# Substitutions in a Nanobody Against Arsenate Reductase

The target is arsenate reductase (ArsC) from Archaea.

Target sequence: MKLYHNPRCSKSRQTLDLVNNESPEIVLYLKNPLSKQQIKDLITRLKDPISELIRWGDKEAPNKPEHIDSGVIIDILVENPKLMQRPILDNGKVAIICRPPEKSLDLF

Starting nanobody sequence: QVQLQESGGGLVQPGGSLRLSCAASGSISSNDYMGWYRQAPGKQREPVAISGSGGKTKYAEPVKGRFTISRDNAQNKVYLQMNSLKPEDTAVYYCWLYDRSRRVESWGQGTQVTVSS

Every structure and every outcome below is computed by a prediction model; nothing here has been measured at the bench. Residues are numbered sequentially along each chain.

## Y33Q with W96Y

The first variant replaces Tyr33 in CDR1 with glutamine and Trp96 in CDR3 with tyrosine. Its predicted affinity falls far below that of the starting design, which remains the best design so far. In that design, Tyr33 lies against the target's Pro100 and Lys103 and hydrogen-bonds to its Asp106, while Trp96 rests on the target's Glu102. The model does not place either new side chain reliably. Glutamine has no aromatic ring to lay against Pro100, which may be part of the loss, but the two substitutions cannot be separated.

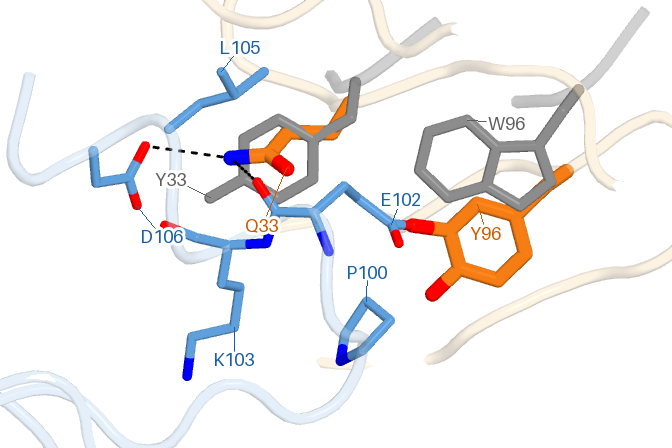
Y33Q and W96Y, with the old side chains in gray, the new ones in orange and the target's Pro100, Glu102, Lys103, Leu105 and Asp106 in blue. Dashes in these pictures mark polar contacts in a single prediction; only those that persist from model to model count as bonds in the text.

## I50M with T57I

This variant changes two CDR2 residues, Ile50 to methionine and Thr57 to isoleucine. It is predicted to bind more weakly, so the starting design is kept. Ile50 sits against the target's Glu102, and Thr57 only grazes the target's Leu105. The new contacts are not resolved with any certainty. Methionine is hydrophobic, as isoleucine is, so the contacts give no clear reason for the drop.

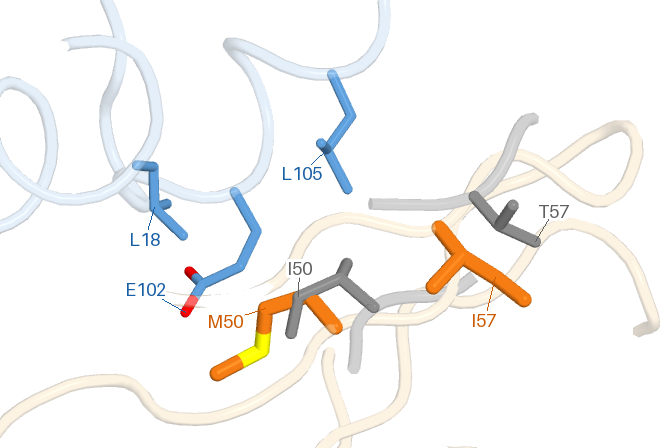
I50M and T57I, shown with the target's Leu18, Glu102 and Leu105.

## G52R

Here Gly52, in CDR2, becomes arginine. Computed binding goes down, and the best design so far does not change. Glycine has no side chain and makes only a marginal contact with the target's Leu105. Where the arginine would settle is uncertain. A plausible inference is that a long, charged side chain is a poor neighbor for hydrophobic Leu105.

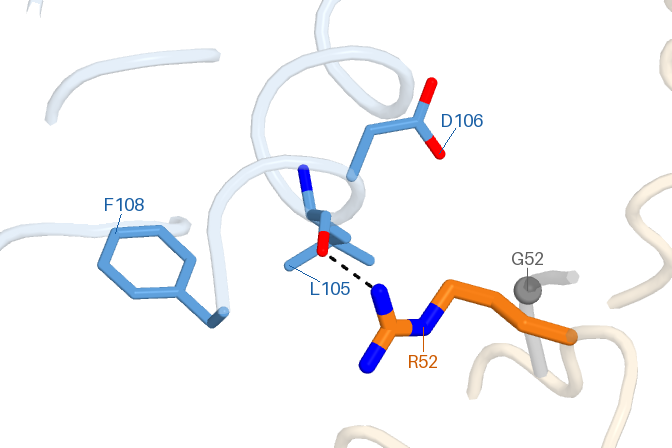
G52R, shown with the target's Leu105, Asp106 and Phe108.

## Y98D

In CDR3, Tyr98 is replaced by aspartate. The variant scores far below the best design so far in predicted binding and is set aside. Tyr98 lies against the target's Pro100, and no dependable contact is modelled for the aspartate. Since this is a single substitution, the loss belongs to position 98. Probably a small, charged side chain cannot replace the contact between an aromatic ring and a proline.

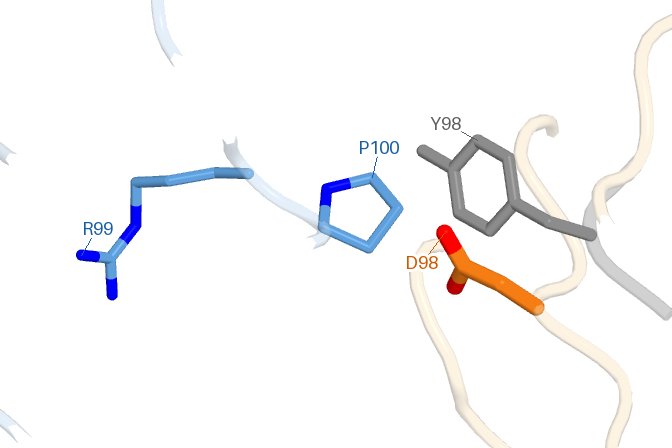
Y98D, shown with the target's Arg99 and Pro100.

## K56V with R103H

This variant exchanges Lys56 in CDR2 for valine and Arg103 in CDR3 for histidine. It is expected to be a weaker binder, and the starting design still stands. Lys56 touches the target's Leu105 and Phe108 and hydrogen-bonds to the backbone of Asp106 and Phe108. Arg103 forms a salt bridge with the target's Glu52. Neither replacement has a trustworthy modelled position. Valine cannot hydrogen-bond through its side chain, and histidine carries positive charge less dependably than arginine; either change, or both, could account for the result.

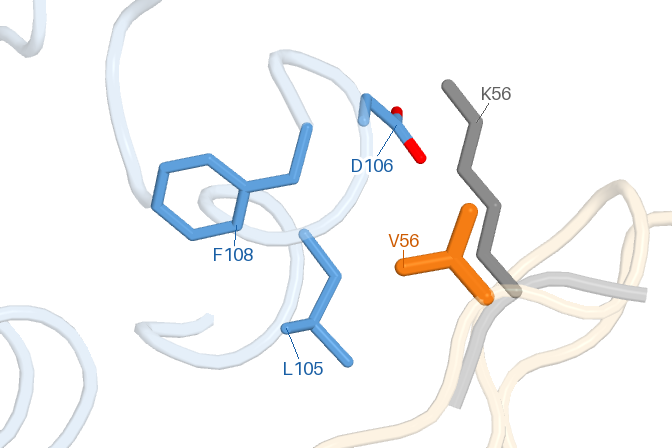
K56V, shown with the target's Leu105, Asp106 and Phe108.

## S53D with K58R

Two more CDR2 residues change: Ser53 to aspartate and Lys58 to arginine. Predicted affinity rises, and this variant becomes the best design so far. Lys58 already hydrogen-bonds to the target's Asn21 and to the backbone of its Leu18. Arg58 keeps both bonds and adds a salt bridge with the target's Glu22, along with contacts to Leu105 and Phe108. Asp53 has no steady contact with the target, where Ser53 had only a slight one with Asp106. Elsewhere, Tyr33 now reaches Leu105, Tyr37 rests on Glu102, and Gln44 hydrogen-bonds to Arg13. The new charge pairing at position 58 is a likely contributor, though the variant does not isolate it from S53D.

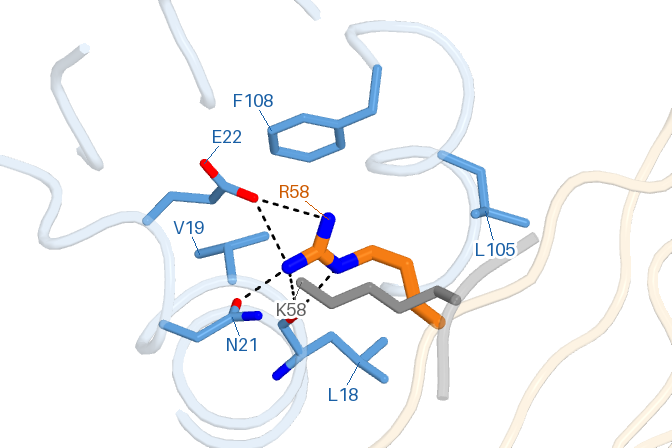
K58R, shown with the target's Leu18, Val19, Asn21, Glu22, Leu105 and Phe108.

## S51Y with K56G

Built on that new best, this variant turns Ser51 into tyrosine and Lys56 into glycine, both in CDR2. It is predicted to bind much more weakly and is not carried forward. Ser51 has only a light touch on the target's Leu105, while Lys56 hydrogen-bonds to the backbone of Phe108. The model is unsure of the new arrangement. Glycine has no side chain with which to make that bond, a probable cost, but the bulky tyrosine may also be to blame.

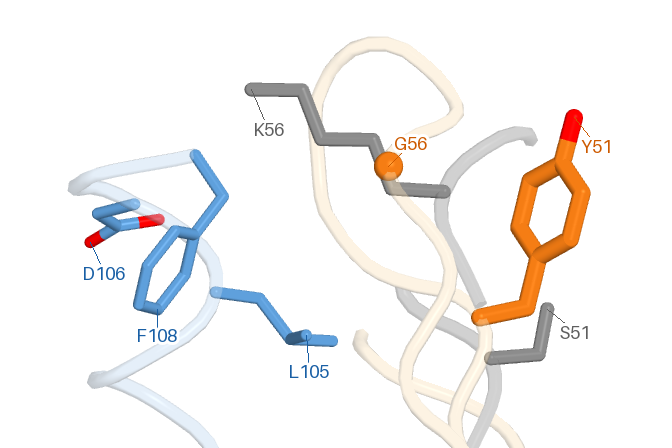
K56G and S51Y, shown with the target's Leu105, Asp106 and Phe108.

## T57F

Thr57 in CDR2 becomes phenylalanine. Computed binding goes down, so the best design so far is retained. Threonine makes only a faint contact with the target's Leu105, and phenylalanine is not placed with confidence. A large hydrophobic ring might have been expected to suit a leucine; its size is one possible reason that it does not.

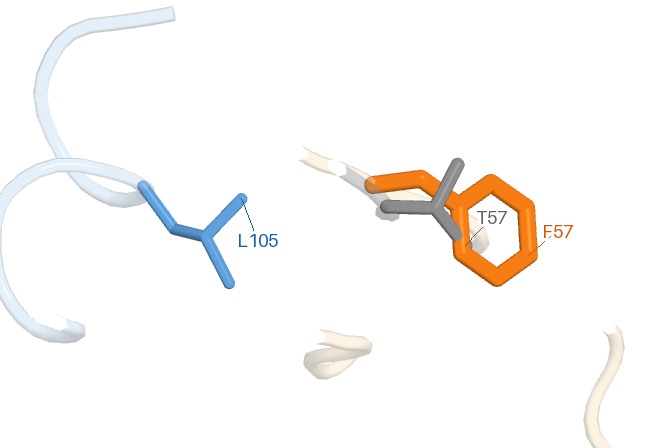
T57F, shown with the target's Leu105.

## G52L with R58L

This variant puts leucine at two CDR2 positions, replacing Gly52 and Arg58. Its predicted affinity falls, and the best design so far is unchanged. Gly52 scarcely meets the target's Leu105, but Arg58 holds Glu22 by a salt bridge and hydrogen-bonds to Asn21 and to the backbone of Leu18. The leucines' own contacts remain unclear. An uncharged leucine cannot form the salt bridge, which probably hurts, although G52L may add to the loss.

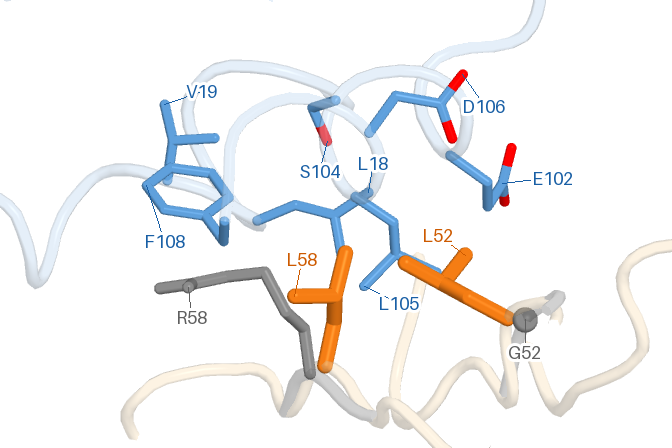
R58L and G52L, with the variant laid onto the earlier design's pose beside the target's Leu18, Val19, Glu102, Ser104, Leu105, Asp106 and Phe108.

## T57N with Y98S

Thr57 in CDR2 changes to asparagine and Tyr98 in CDR3 to serine. The variant is expected to be a far weaker binder, and the best design so far holds its place. Thr57 has little contact to lose, whereas Tyr98 lies on the target's Pro100. Neither new residue has a reliable modelled contact. Serine, like the aspartate tried earlier at position 98, lacks an aromatic ring, which may explain much of the fall; the share due to T57N is unknown.

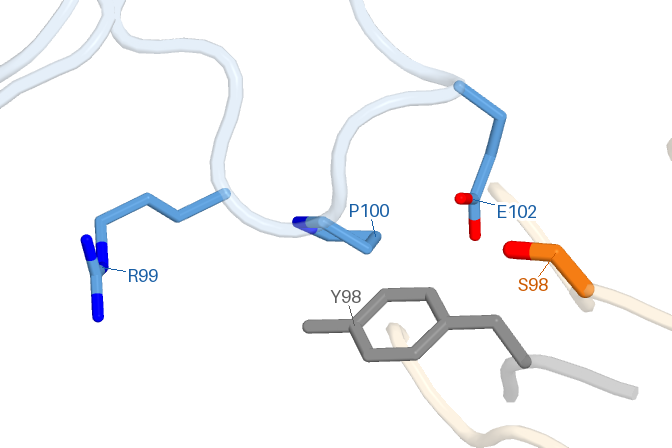
Y98S, shown with the target's Arg99, Pro100 and Glu102.

## R58V

Arg58 in CDR2 is replaced by valine, with nothing else altered. Predicted affinity drops sharply, and Arg58 stays. The arginine's partners are the target's Glu22, Asn21 and the backbone of Leu18, with further contacts to Leu105 and Phe108. The model gives no firm position for valine. This variant does isolate the position: a short, uncharged side chain can supply neither the salt bridge nor the hydrogen bonds, the likely reason for the loss.

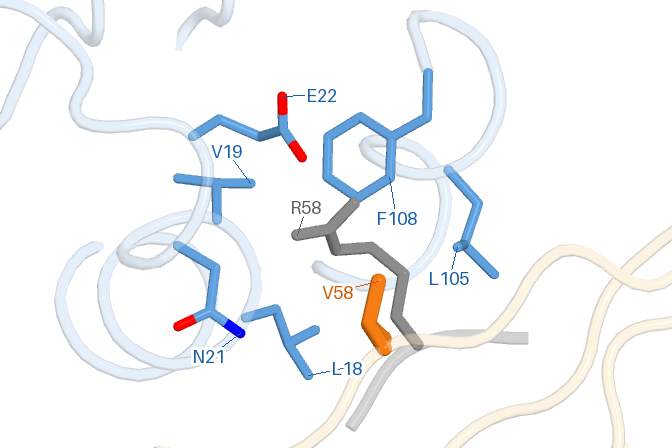
R58V, shown with the target's Leu18, Val19, Asn21, Glu22, Leu105 and Phe108.

## Y33W with G52D

Tyr33 in CDR1 becomes tryptophan, and Gly52 in CDR2 becomes aspartate. This variant scores far below the best design so far in predicted binding and is dropped. Tyr33 touches the target's Pro100, Glu102, Lys103 and Leu105 and hydrogen-bonds to Asp106; Gly52 makes only slight contact with Leu105. The replacements cannot be placed with certainty. Tryptophan keeps an aromatic surface but lacks tyrosine's hydroxyl, a possible handicap, and the added negative charge of Asp52 may matter too.

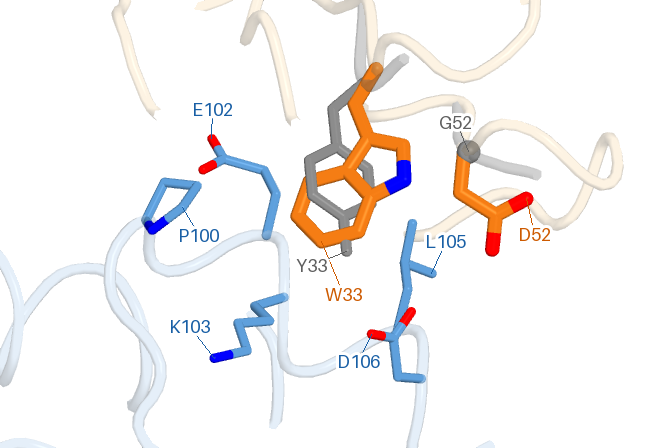
Y33W and G52D, with the variant laid onto the earlier design's pose beside the target's Pro100, Glu102, Lys103, Leu105 and Asp106.

## W96N

Trp96 in CDR3 is exchanged for asparagine. Computed binding goes up by a large margin, and this variant is the new best. Trp96 rests on the target's Pro100 and Glu102; Asn96 instead hydrogen-bonds to Glu102. Around it, the backbone of Arg45 hydrogen-bonds to the target's Gln14 and Lys56 touches Phe108, while Tyr33 leaves Pro100 and the binder's Glu105 comes near Glu102, a pairing of like charges. The inference is that a compact, polar side chain suits the surroundings of charged Glu102 better than a large aromatic one.

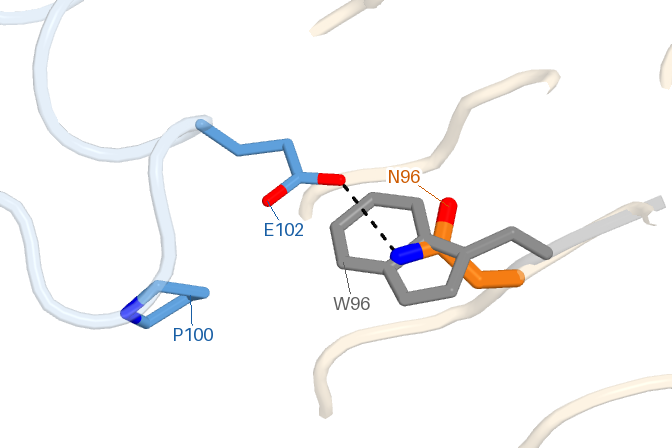
W96N, shown with the target's Pro100 and Glu102.

## I50K with E105W

Starting from the new best, Ile50 in CDR2 becomes lysine and Glu105 in CDR3 becomes tryptophan. The variant is predicted to bind far more weakly, so it is not kept. Ile50 lies among the target's Leu18, Glu102 and Leu105. Lys50 forms a salt bridge with Glu22 and touches Phe108, and Trp105 hydrogen-bonds to the backbone of Leu18 where Glu105 had faced the like charge of Glu102. The whole binder, however, sits differently on the target. New polar contacts evidently do not make up for the change, and the two substitutions share the responsibility.

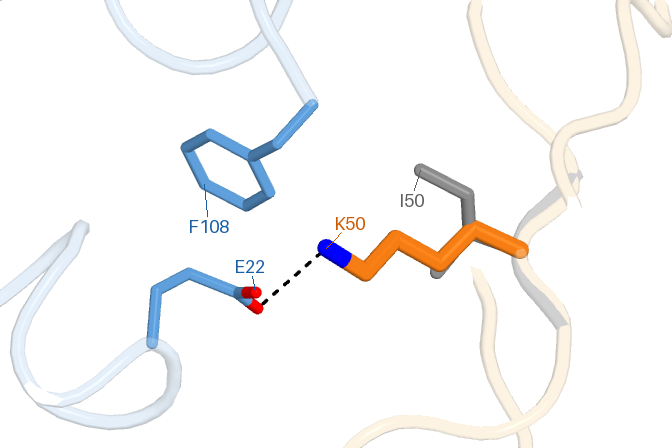
I50K, with the old binder laid onto the new pose beside the target's Glu22 and Phe108.

## S51Q with Y98F

Ser51 in CDR2 becomes glutamine, and Tyr98 in CDR3 becomes phenylalanine. Predicted affinity is essentially level with that of the best design so far, which is retained. Gln51 makes the same slight contact with the target's Leu105 as serine did, and Phe98 still lies on Pro100. The binder's Glu105 gains a salt bridge with the target's Lys11, without any clear benefit. Phenylalanine differs from tyrosine only in lacking the hydroxyl, so the ring is probably what matters at position 98.

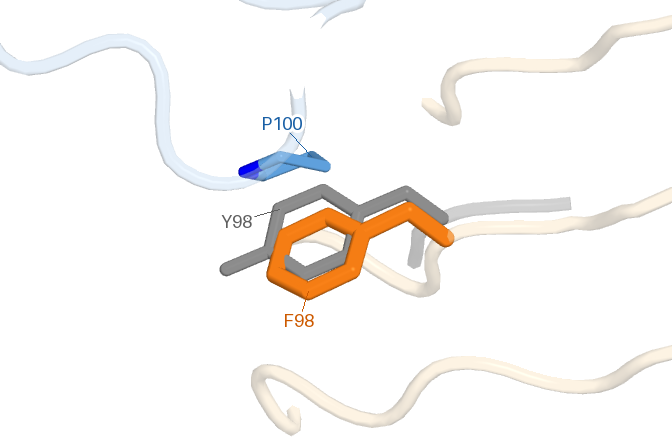
Y98F, shown with the target's Pro100.

## G52V with N96S

Gly52 in CDR2 changes to valine and Asn96 in CDR3 to serine. Computed binding barely moves, and the best design so far remains in place. Val52 makes a fuller contact with the target's Leu105, and Ser96 preserves the hydrogen bond to Glu102, but Lys56 loses its contact with Phe108. Serine is small and polar, as asparagine is, which fits the similar result.

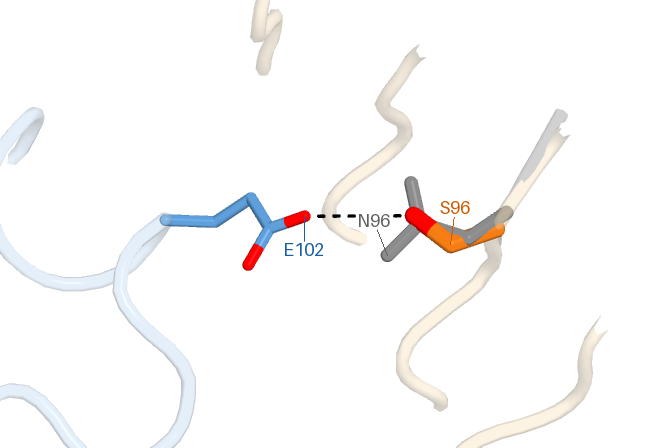
N96S, shown with the target's Glu102.

## Y33H

Tyr33 in CDR1 is replaced by histidine alone. The variant is expected to be a much weaker binder, and tyrosine is kept. Yet His33 retains the hydrogen bond to the target's Asp106 and the contact with Glu102, exchanging Lys103 for Leu105. Tyr98 also reaches Lys103, and the binder's Glu105 touches Pro100. These contacts do not explain so large a drop.

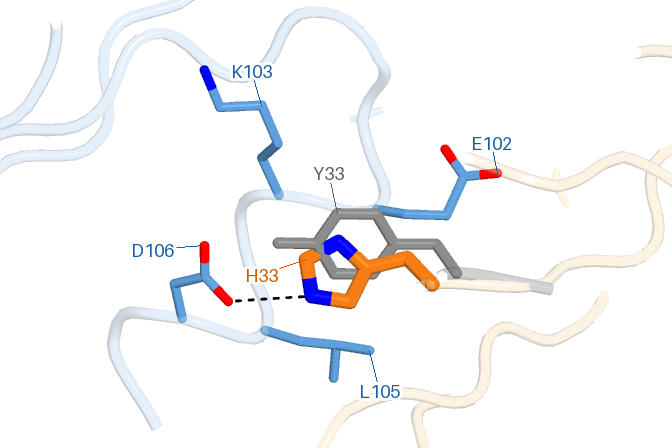
Y33H, shown with the target's Glu102, Lys103, Leu105 and Asp106.

## M34V with N96T

Met34 in CDR1 becomes valine, and Asn96 in CDR3 becomes threonine. Predicted affinity rises, making this variant the best design so far. Val34 has the same slight contact with the target's Glu102 as methionine had. Thr96 gives up asparagine's hydrogen bond to Glu102 and keeps only a light touch. The contacts therefore do not account for the gain, and neither substitution can claim it alone.

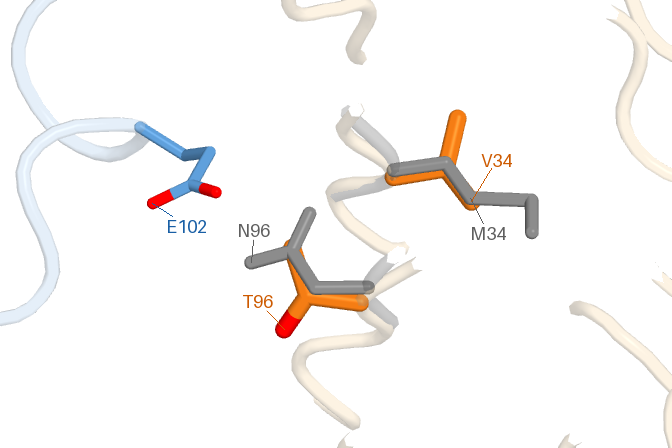
N96T and M34V, shown with the target's Glu102.

## The best design overall

The M34V and N96T variant is the best of all, and its predicted binding is far stronger than that of the starting design. It differs from the start by M34V, S53D, K58R and W96T.

Final nanobody sequence: QVQLQESGGGLVQPGGSLRLSCAASGSISSNDYVGWYRQAPGKQREPVAISGDGGKTRYAEPVKGRFTISRDNAQNKVYLQMNSLKPEDTAVYYCTLYDRSRRVESWGQGTQVTVSS

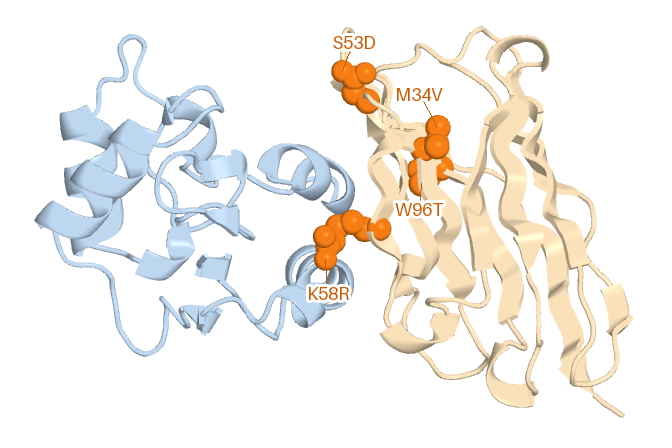
The whole final complex, with the target in pale blue, the binder in pale orange and the side chains that differ from the start as orange spheres.

## What this target wants from a binder

The predictions favor a positively charged, hydrogen-bonding side chain at position 58, facing the target's Glu22, Asn21 and Leu18. Valine alone there is very costly, and arginine arrives with a gain, though alongside S53D. Position 33 favors tyrosine: glutamine, tryptophan and histidine all fare far worse, and histidine does so on its own. Position 98 needs an aromatic ring against Pro100; phenylalanine appears to serve, while aspartate does not.

At position 96, beside Glu102, the predictions favor small, polar side chains over tryptophan. A hydrogen bond there seems not to be essential, since threonine does well without one, albeit together with M34V.

Other lessons are less certain. Lysine at 56, isoleucine at 50 and arginine at 103 look worth keeping, but each was changed only in company. Arg100, which pairs with the target's Asp106, was never varied. Near Leu105, it seems wise to avoid arginine at 52 and phenylalanine at 57, although valine at 52 appears tolerable. Finally, added contacts are no guarantee of stronger predicted binding, as I50K with E105W shows.